# Reading a minibinder interface on ribosomal protein uS15

The binder covered a mostly helical surface of archaeal uS15, a protein of the small ribosomal subunit. Arginine and lysine side chains lay there alongside an aspartate and nonpolar residues such as leucine, methionine and alanine.

Target sequence: MARMHTRKRGRSGSKKVYGVQPSWIQYSKDEVINTIVNLKKSGVPPSVIGIKLRDQYGIPTVKAVLGMKLGKVLSEKGLKDDVPEDLGNLIKRYNNVAKHVELNPKDQANKRGRDLIMAKMLRLVKYYKRTGVLDEKWNLSKVLR

Starting binder, 64 residues: SREELIQELKDLIDEFEMFPEVYGVMMEENGGDEKAIEALRREKAETQADGFEDIAEVLEALAQ

Here is the predicted structure of the unmutated complex.
């Protein structure tokens, strides 16, 4: 079995055969950045952007290709959201359930669901204010509905 | 089981402690709409009564 010595190892066999075109050359640094920007502008959440880059574009991590994290790329392009993604998702859920409750005032299960989502949002807001991600004067009631 | 009841009690107390702030934010959201605020006050009182009853039921189950 000639597993390790069938190729001249001097310059690396894979590098010599593809010396000017490594396997990942099909996506330049600029192309990766443009893909991230386009996905974000189309409404894809940052967590999903990372998954799509790995699964659909063959890019294992943004940091490995670009030398910086996905969040920093978005921040440099001016695409950072006003609120963290998990809080934003809870706000969307609250708005949907609260609208349903307005249209269906007798639905006690959804009223409880509304109250529980609000409780989760309040705990998360307190955490983000404590860690400095949200300003201490940031107001949850102003971003609902 | 007893462990399940104890966990349920902890969850109920945690929700009960949070609901005043929950309703405070909803009332602030509806500032300027006195009918909405009055409805929310009624809902707050109903939610408090329901939470107390739920806690009492779990406590009675634990006492058996």

Nothing was measured in a laboratory: every structure was predicted, and each effect was judged from the computed interface. Each mutant was made from, and compared with, the working design, meaning the best binder up to that point.

## Along the binder's first helix

The pair p.Glu15Tyr and p.Met26Gln brought computed binding down. Binder Glu15 had formed a salt bridge with target Arg112 and rested against Leu116, while binder Met26 had lain against target Arg114. The mutant could not be placed reliably, so its contacts were unknown, and neither mutation could be blamed alone.

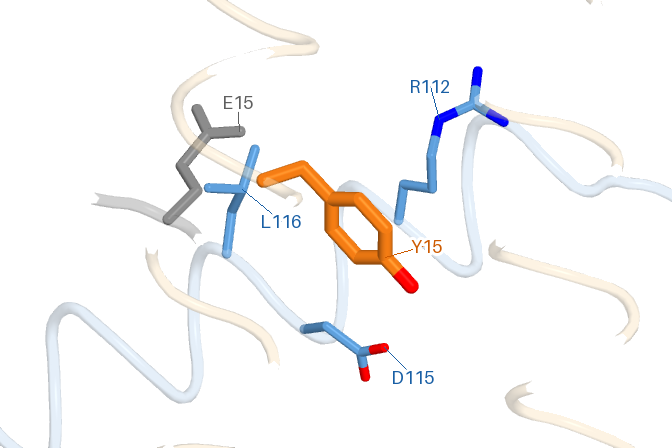
The site of p.Glu15Tyr, with the old side chain in gray, the new one in orange, and target Arg112, Asp115 and Leu116 in blue. These views use one predicted model apiece and draw its polar contacts as dashes; the text counts only contacts that most of the models share.

With p.Glu15Thr alone, computed binding went down sharply. Again no dependable arrangement emerged. Threonine is short and uncharged, so it probably could replace neither glutamate's attraction to target Arg112 nor its reach toward Leu116.

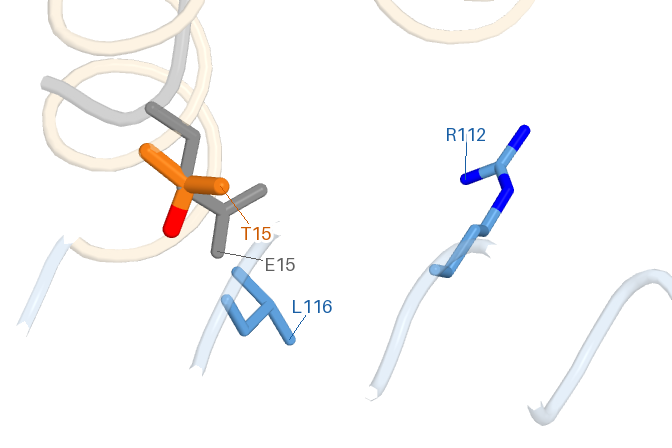
Binder p.Glu15Thr beside target Arg112 and Leu116.

The mutation p.Glu29Met sent computed binding up by a large margin. Glutamate had hydrogen-bonded to target Tyr94 and leaned on Leu144 and Arg145. Methionine gave up the hydrogen bond but nestled against all of these and Ser141, suggesting that this patch preferred a flexible, nonpolar side chain. This mutant became the working design.

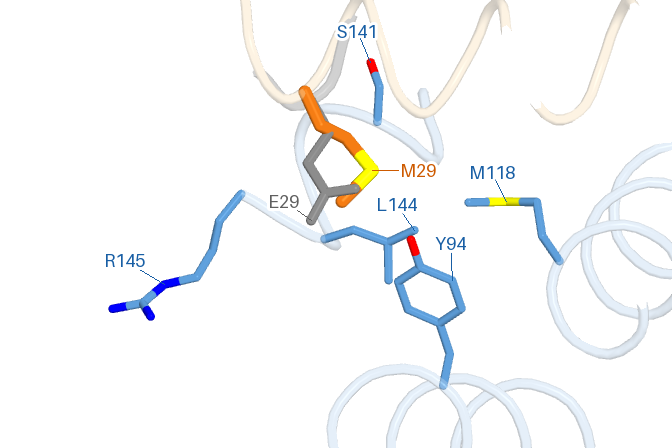
Binder p.Glu29Met among target Tyr94, Met118, Ser141, Leu144 and Arg145.

## The second helix and target Arg112

After p.Gly51Val, computed binding went up, and the mutation was kept. Glycine had made no lasting target contact, whereas valine grazed target Arg112; elsewhere, a backbone hydrogen bond between binder Asp14 and target Arg123 disappeared. So light a touch hardly explained the gain, although replacing a flexible glycine may also have steadied the helix.

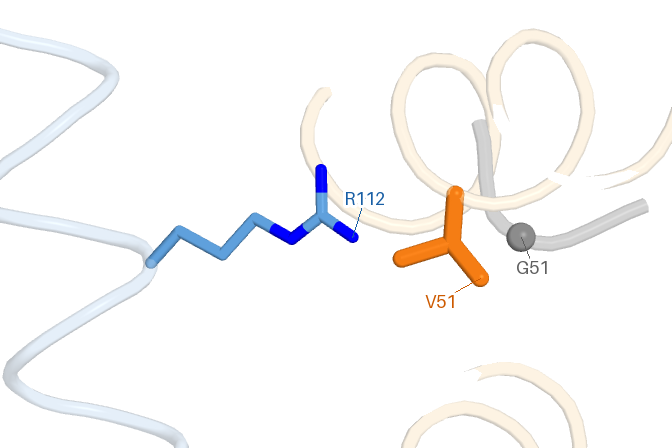
Binder p.Gly51Val with target Arg112.

Together, p.Glu46Ile and p.Asp54Val drove computed binding far down. Binder Glu46 had only brushed target Gln108 and Lys111, but binder Asp54 had held a salt bridge to target Arg112. Removing acids near these basic residues was a plausible cause, though the mutant's placement was uncertain and the two effects were not separated.

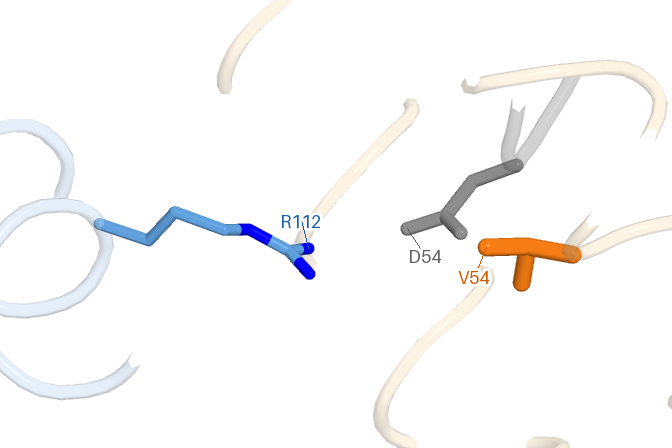
Binder p.Asp54Val with target Arg112.

## Nonpolar patches and their surroundings

Computed binding went down with p.Met29Lys. In the working design, methionine sat against target Ser141 and Leu144. Lysine lay along Leu144 and Arg145 instead and hydrogen-bonded to the Arg145 backbone. As with glutamate, a hydrogen bond apparently did not make up for placing a charge here.

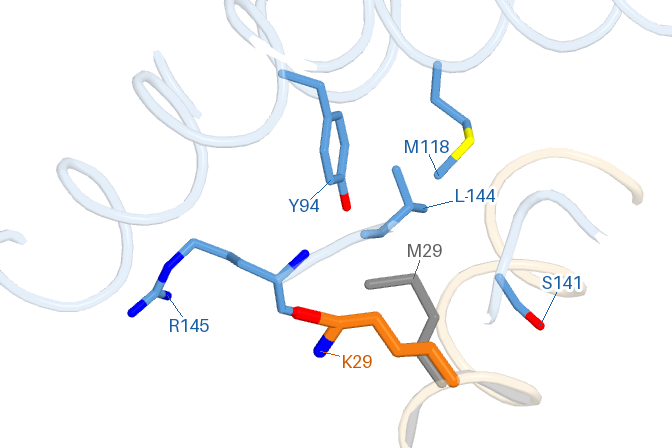
Binder p.Met29Lys among target Tyr94, Met118, Ser141, Leu144 and Arg145.

The mutation p.Glu38Ala left computed binding essentially unchanged and was not kept. Neither side chain at this second-helix position engaged the target consistently.

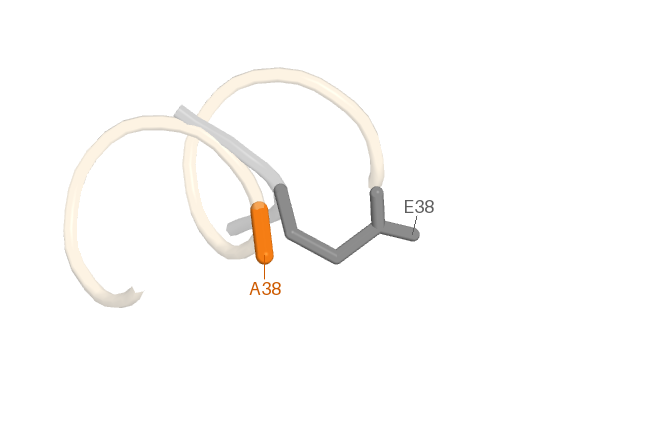
Binder p.Glu38Ala, with no target residue near enough to draw.

With p.Met18Val, computed binding went down steeply. Methionine had stretched across target Ala119, Leu122 and Arg123, whereas valine reached only Ala119. The salt bridge from binder Asp14 to target Arg123 was also lost. A short, branched side chain seemed unable to cover this patch.

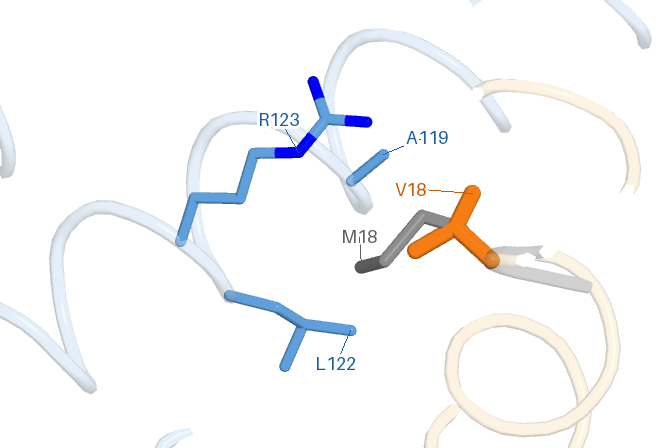
Binder p.Met18Val facing target Ala119, Leu122 and Arg123.

Combining p.Phe19Leu and p.Phe52Leu moved computed binding up, and both entered the working design. Binder residue 19 skimmed target Asp115 before and after, and residue 52 had no persistent target partner in either form. The contacts did not explain the gain, and neither mutation could be credited separately.

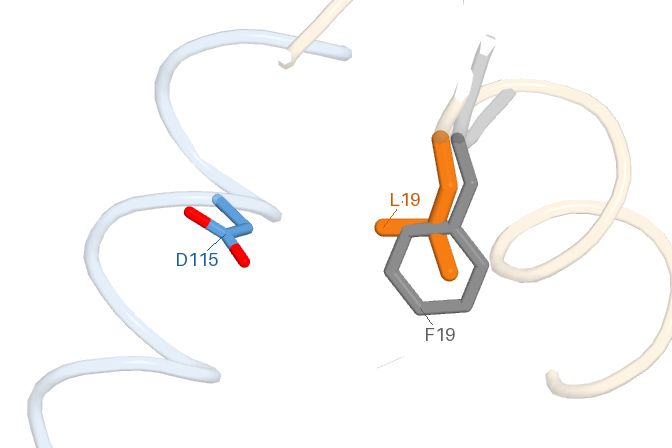
Binder p.Phe19Leu near target Asp115.

The mutant carrying p.Met18Leu and p.Glu21Phe took computed binding down. Binder Leu18 still met target Ala119 and Arg123 but missed Leu122. Binder Glu21 had rested on that same leucine and formed a salt bridge with target Lys126; phenylalanine kept only a glancing contact with Leu122. Binder Glu28 gained contact with target Ser141, but thinner coverage of Leu122, the missing charge pair, or both probably mattered more.

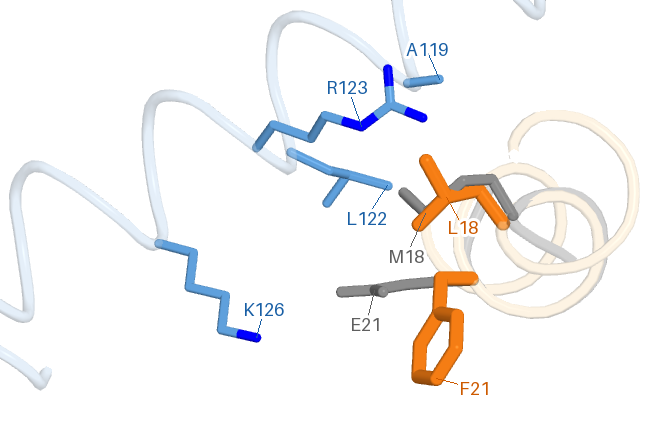
Binder p.Met18Leu and p.Glu21Phe with target Ala119, Leu122, Arg123 and Lys126.

## The first helix and target Arg112

Computed binding held about level after p.Leu12Lys, which was not retained. Leucine had made marginal contact with target Arg112, and lysine put a positive charge near it. Perhaps this peripheral position let water soften the repulsion.

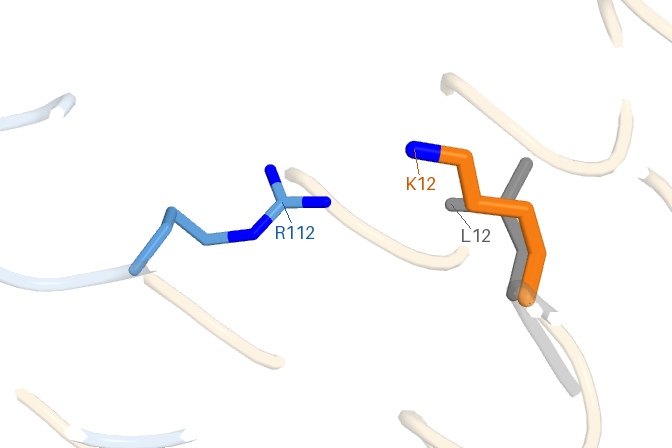
Binder p.Leu12Lys near target Arg112.

With p.Glu15Arg, computed binding went down. Glutamate's salt bridge to target Arg112 and contact with Leu116 gave way to an arginine pressed against the like-charged Arg112 and paired with target Asp115. Binder Tyr23 lost its hydrogen bond and packing with Asp115, and binder Asp54 lost its bridge to Arg112. Taken with the tyrosine and threonine mutants, this suggested that position 15 needed its negative charge.

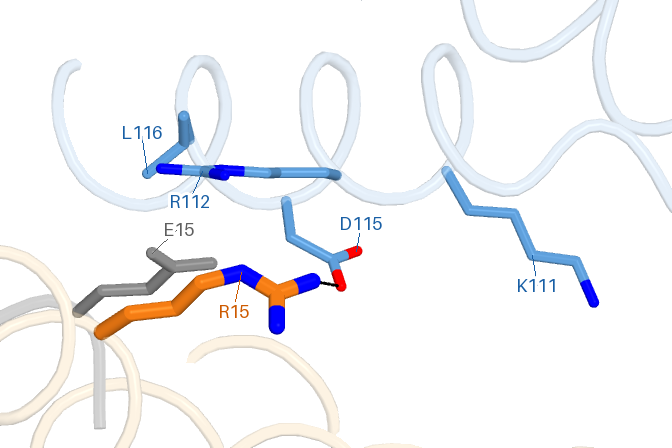
Binder p.Glu15Arg among target Lys111, Arg112, Asp115 and Leu116.

## Across the binding face and beyond its rim

Pairing p.Met26Lys with p.Met29Tyr sent computed binding far down. Binder Met26 had contacted target Arg114, and binder Met29 had contacted target Ser141 and Leu144; the mutant yielded no trustworthy complex. Lysine may have repelled Arg114, or the rigid tyrosine ring may have fitted poorly, but neither explanation was isolated.

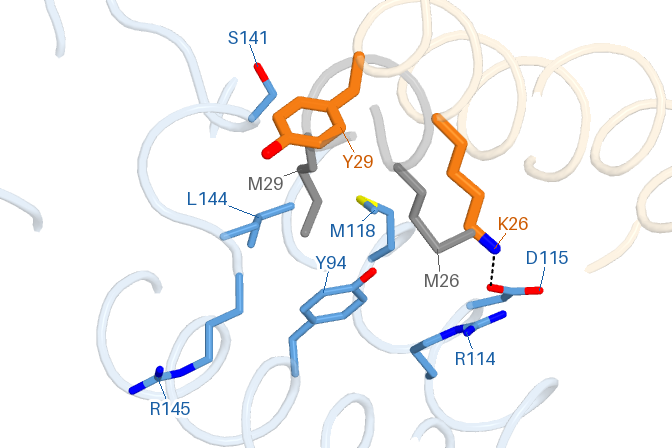
Binder p.Met26Lys and p.Met29Tyr with target residues including Tyr94, Arg114, Ser141 and Leu144.

The combination of p.Ser1Gly and p.Glu38Ala made no appreciable difference to computed binding and was set aside. Both binder positions lacked steady contact with the target, before and after mutation.

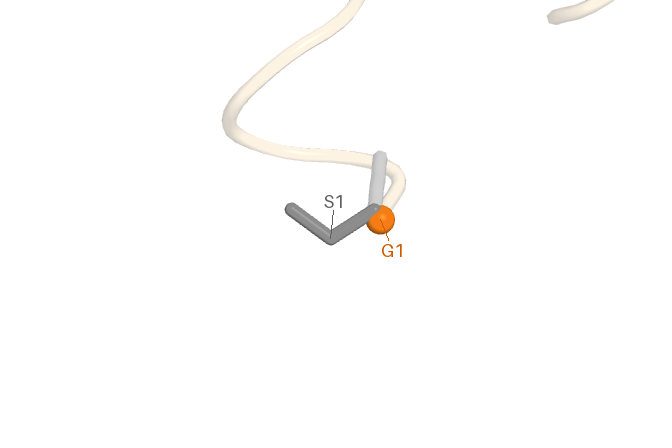
Binder p.Ser1Gly, with no target residue within drawing distance.

After p.Asp54Glu, computed binding stayed much the same. Either acid formed the salt bridge with target Arg112, so the extra length appeared tolerable when the charge was preserved. The working design kept aspartate.

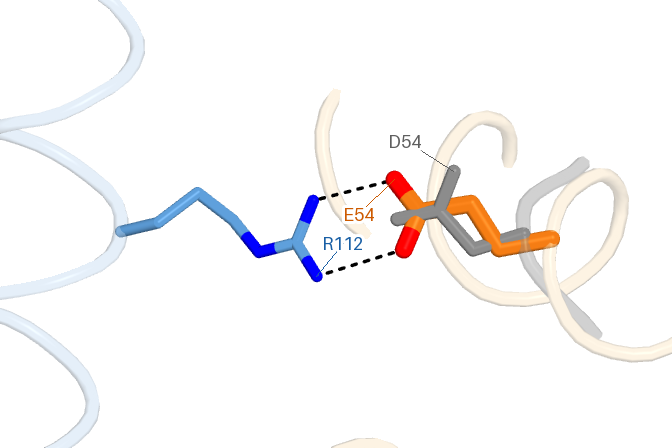
Binder p.Asp54Glu beside target Arg112.

Computed binding went down heavily with p.Met18Asp and p.Met29Gln. Binder Asp18 only grazed target Arg123, where methionine had also covered Ala119 and Leu122. Binder Gln29 exchanged packing against target Ser141 and Leu144 for faint contact with Tyr94 and Met118, and binder Glu43 stopped packing against target Lys111. Polar groups probably suited these patches poorly, though each mutation's share was unknown.

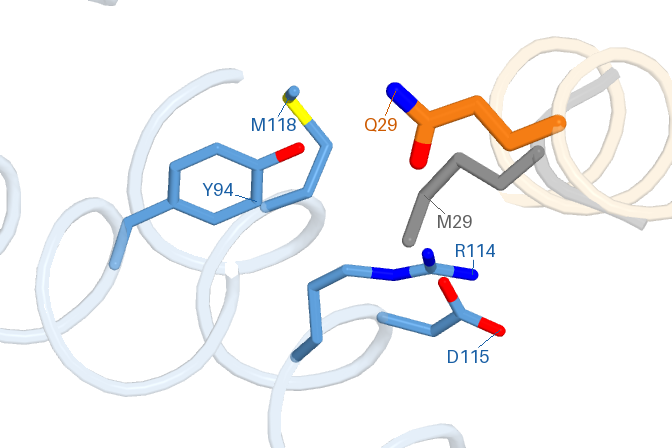
Binder p.Met29Gln, with the old binder overlaid on the new pose, near target Tyr94, Arg114, Asp115 and Met118.

The mutation p.Glu53Lys left computed binding about where it was and was not carried forward. Unlike neighboring binder Asp54, this position had no regular target partner with either charge.

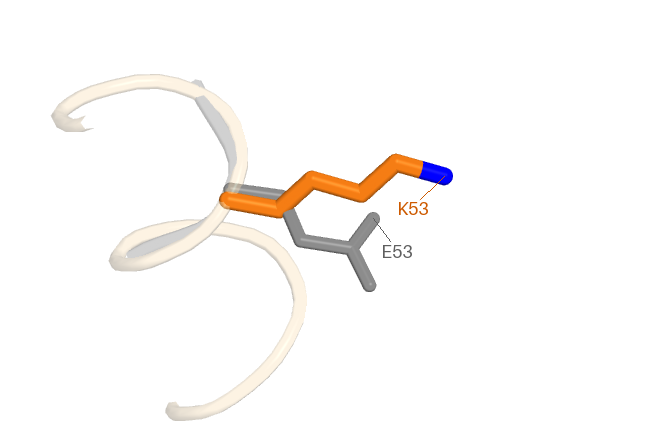
Binder p.Glu53Lys, with no target residue close enough to show.

With p.Met18Trp, computed binding remained roughly steady. Tryptophan preserved methionine's contacts with target Ala119, Leu122 and Arg123 and extended to Lys126. It was the only replacement tried here that still reached Leu122, suggesting that spanning the patch mattered more than exact shape. Methionine stayed in the working design.

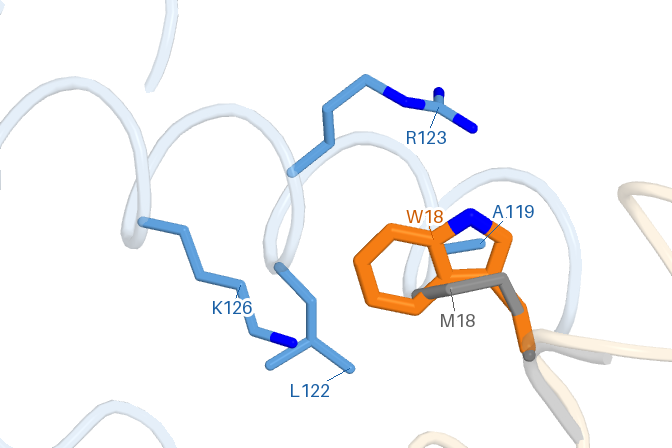
Binder p.Met18Trp facing target Ala119, Leu122, Arg123 and Lys126.

## The interface as a whole

The best design overall carried p.Phe19Leu, p.Glu29Met, p.Gly51Val and p.Phe52Leu. Its computed binding was far above that of the start, and its interface was predicted with confidence.

Final binder: SREELIQELKDLIDEFEMLPEVYGVMMEMNGGDEKAIEALRREKAETQADVLEDIAEVLEALAQ

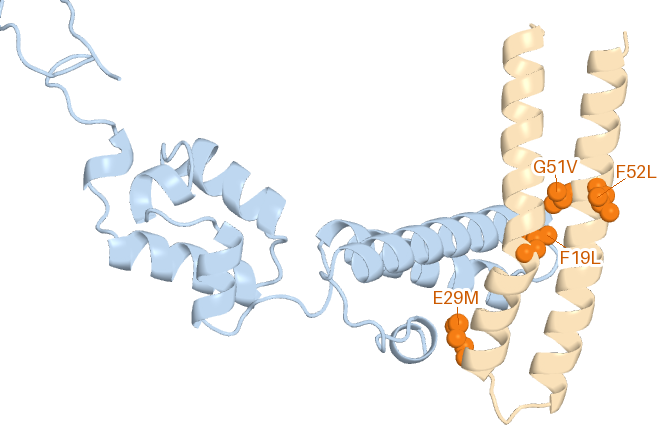
The final complex, with the target in pale blue, the binder in pale orange, and side chains that differ from the start as orange spheres.

The predictions favored long nonpolar side chains at two binder positions: methionine or tryptophan at 18, spanning target Ala119, Leu122 and Arg123, and methionine at 29, against target Ser141 and Leu144. Between them, binder Val22, Tyr23, Val25 and Met26 filled out the interface, though none was varied alone. Valine was preferred to glycine at 51, where it rested on target Arg112 in the final complex, and leucines at 19 and 52 were favored as a pair.

Around this packing, the favored design set acids against the target's basic residues: binder Glu15 and Asp54 (or Glu54) at target Arg112, binder Asp14 at Arg123, binder Glu21 at Lys126, and binder Glu43 at Lys111 and Arg114. The evidence was most direct for Glu15. The predictions argued against removing or reversing that charge, shortening the side chain at 18, or placing a charged residue at 29, even one that offered a hydrogen bond.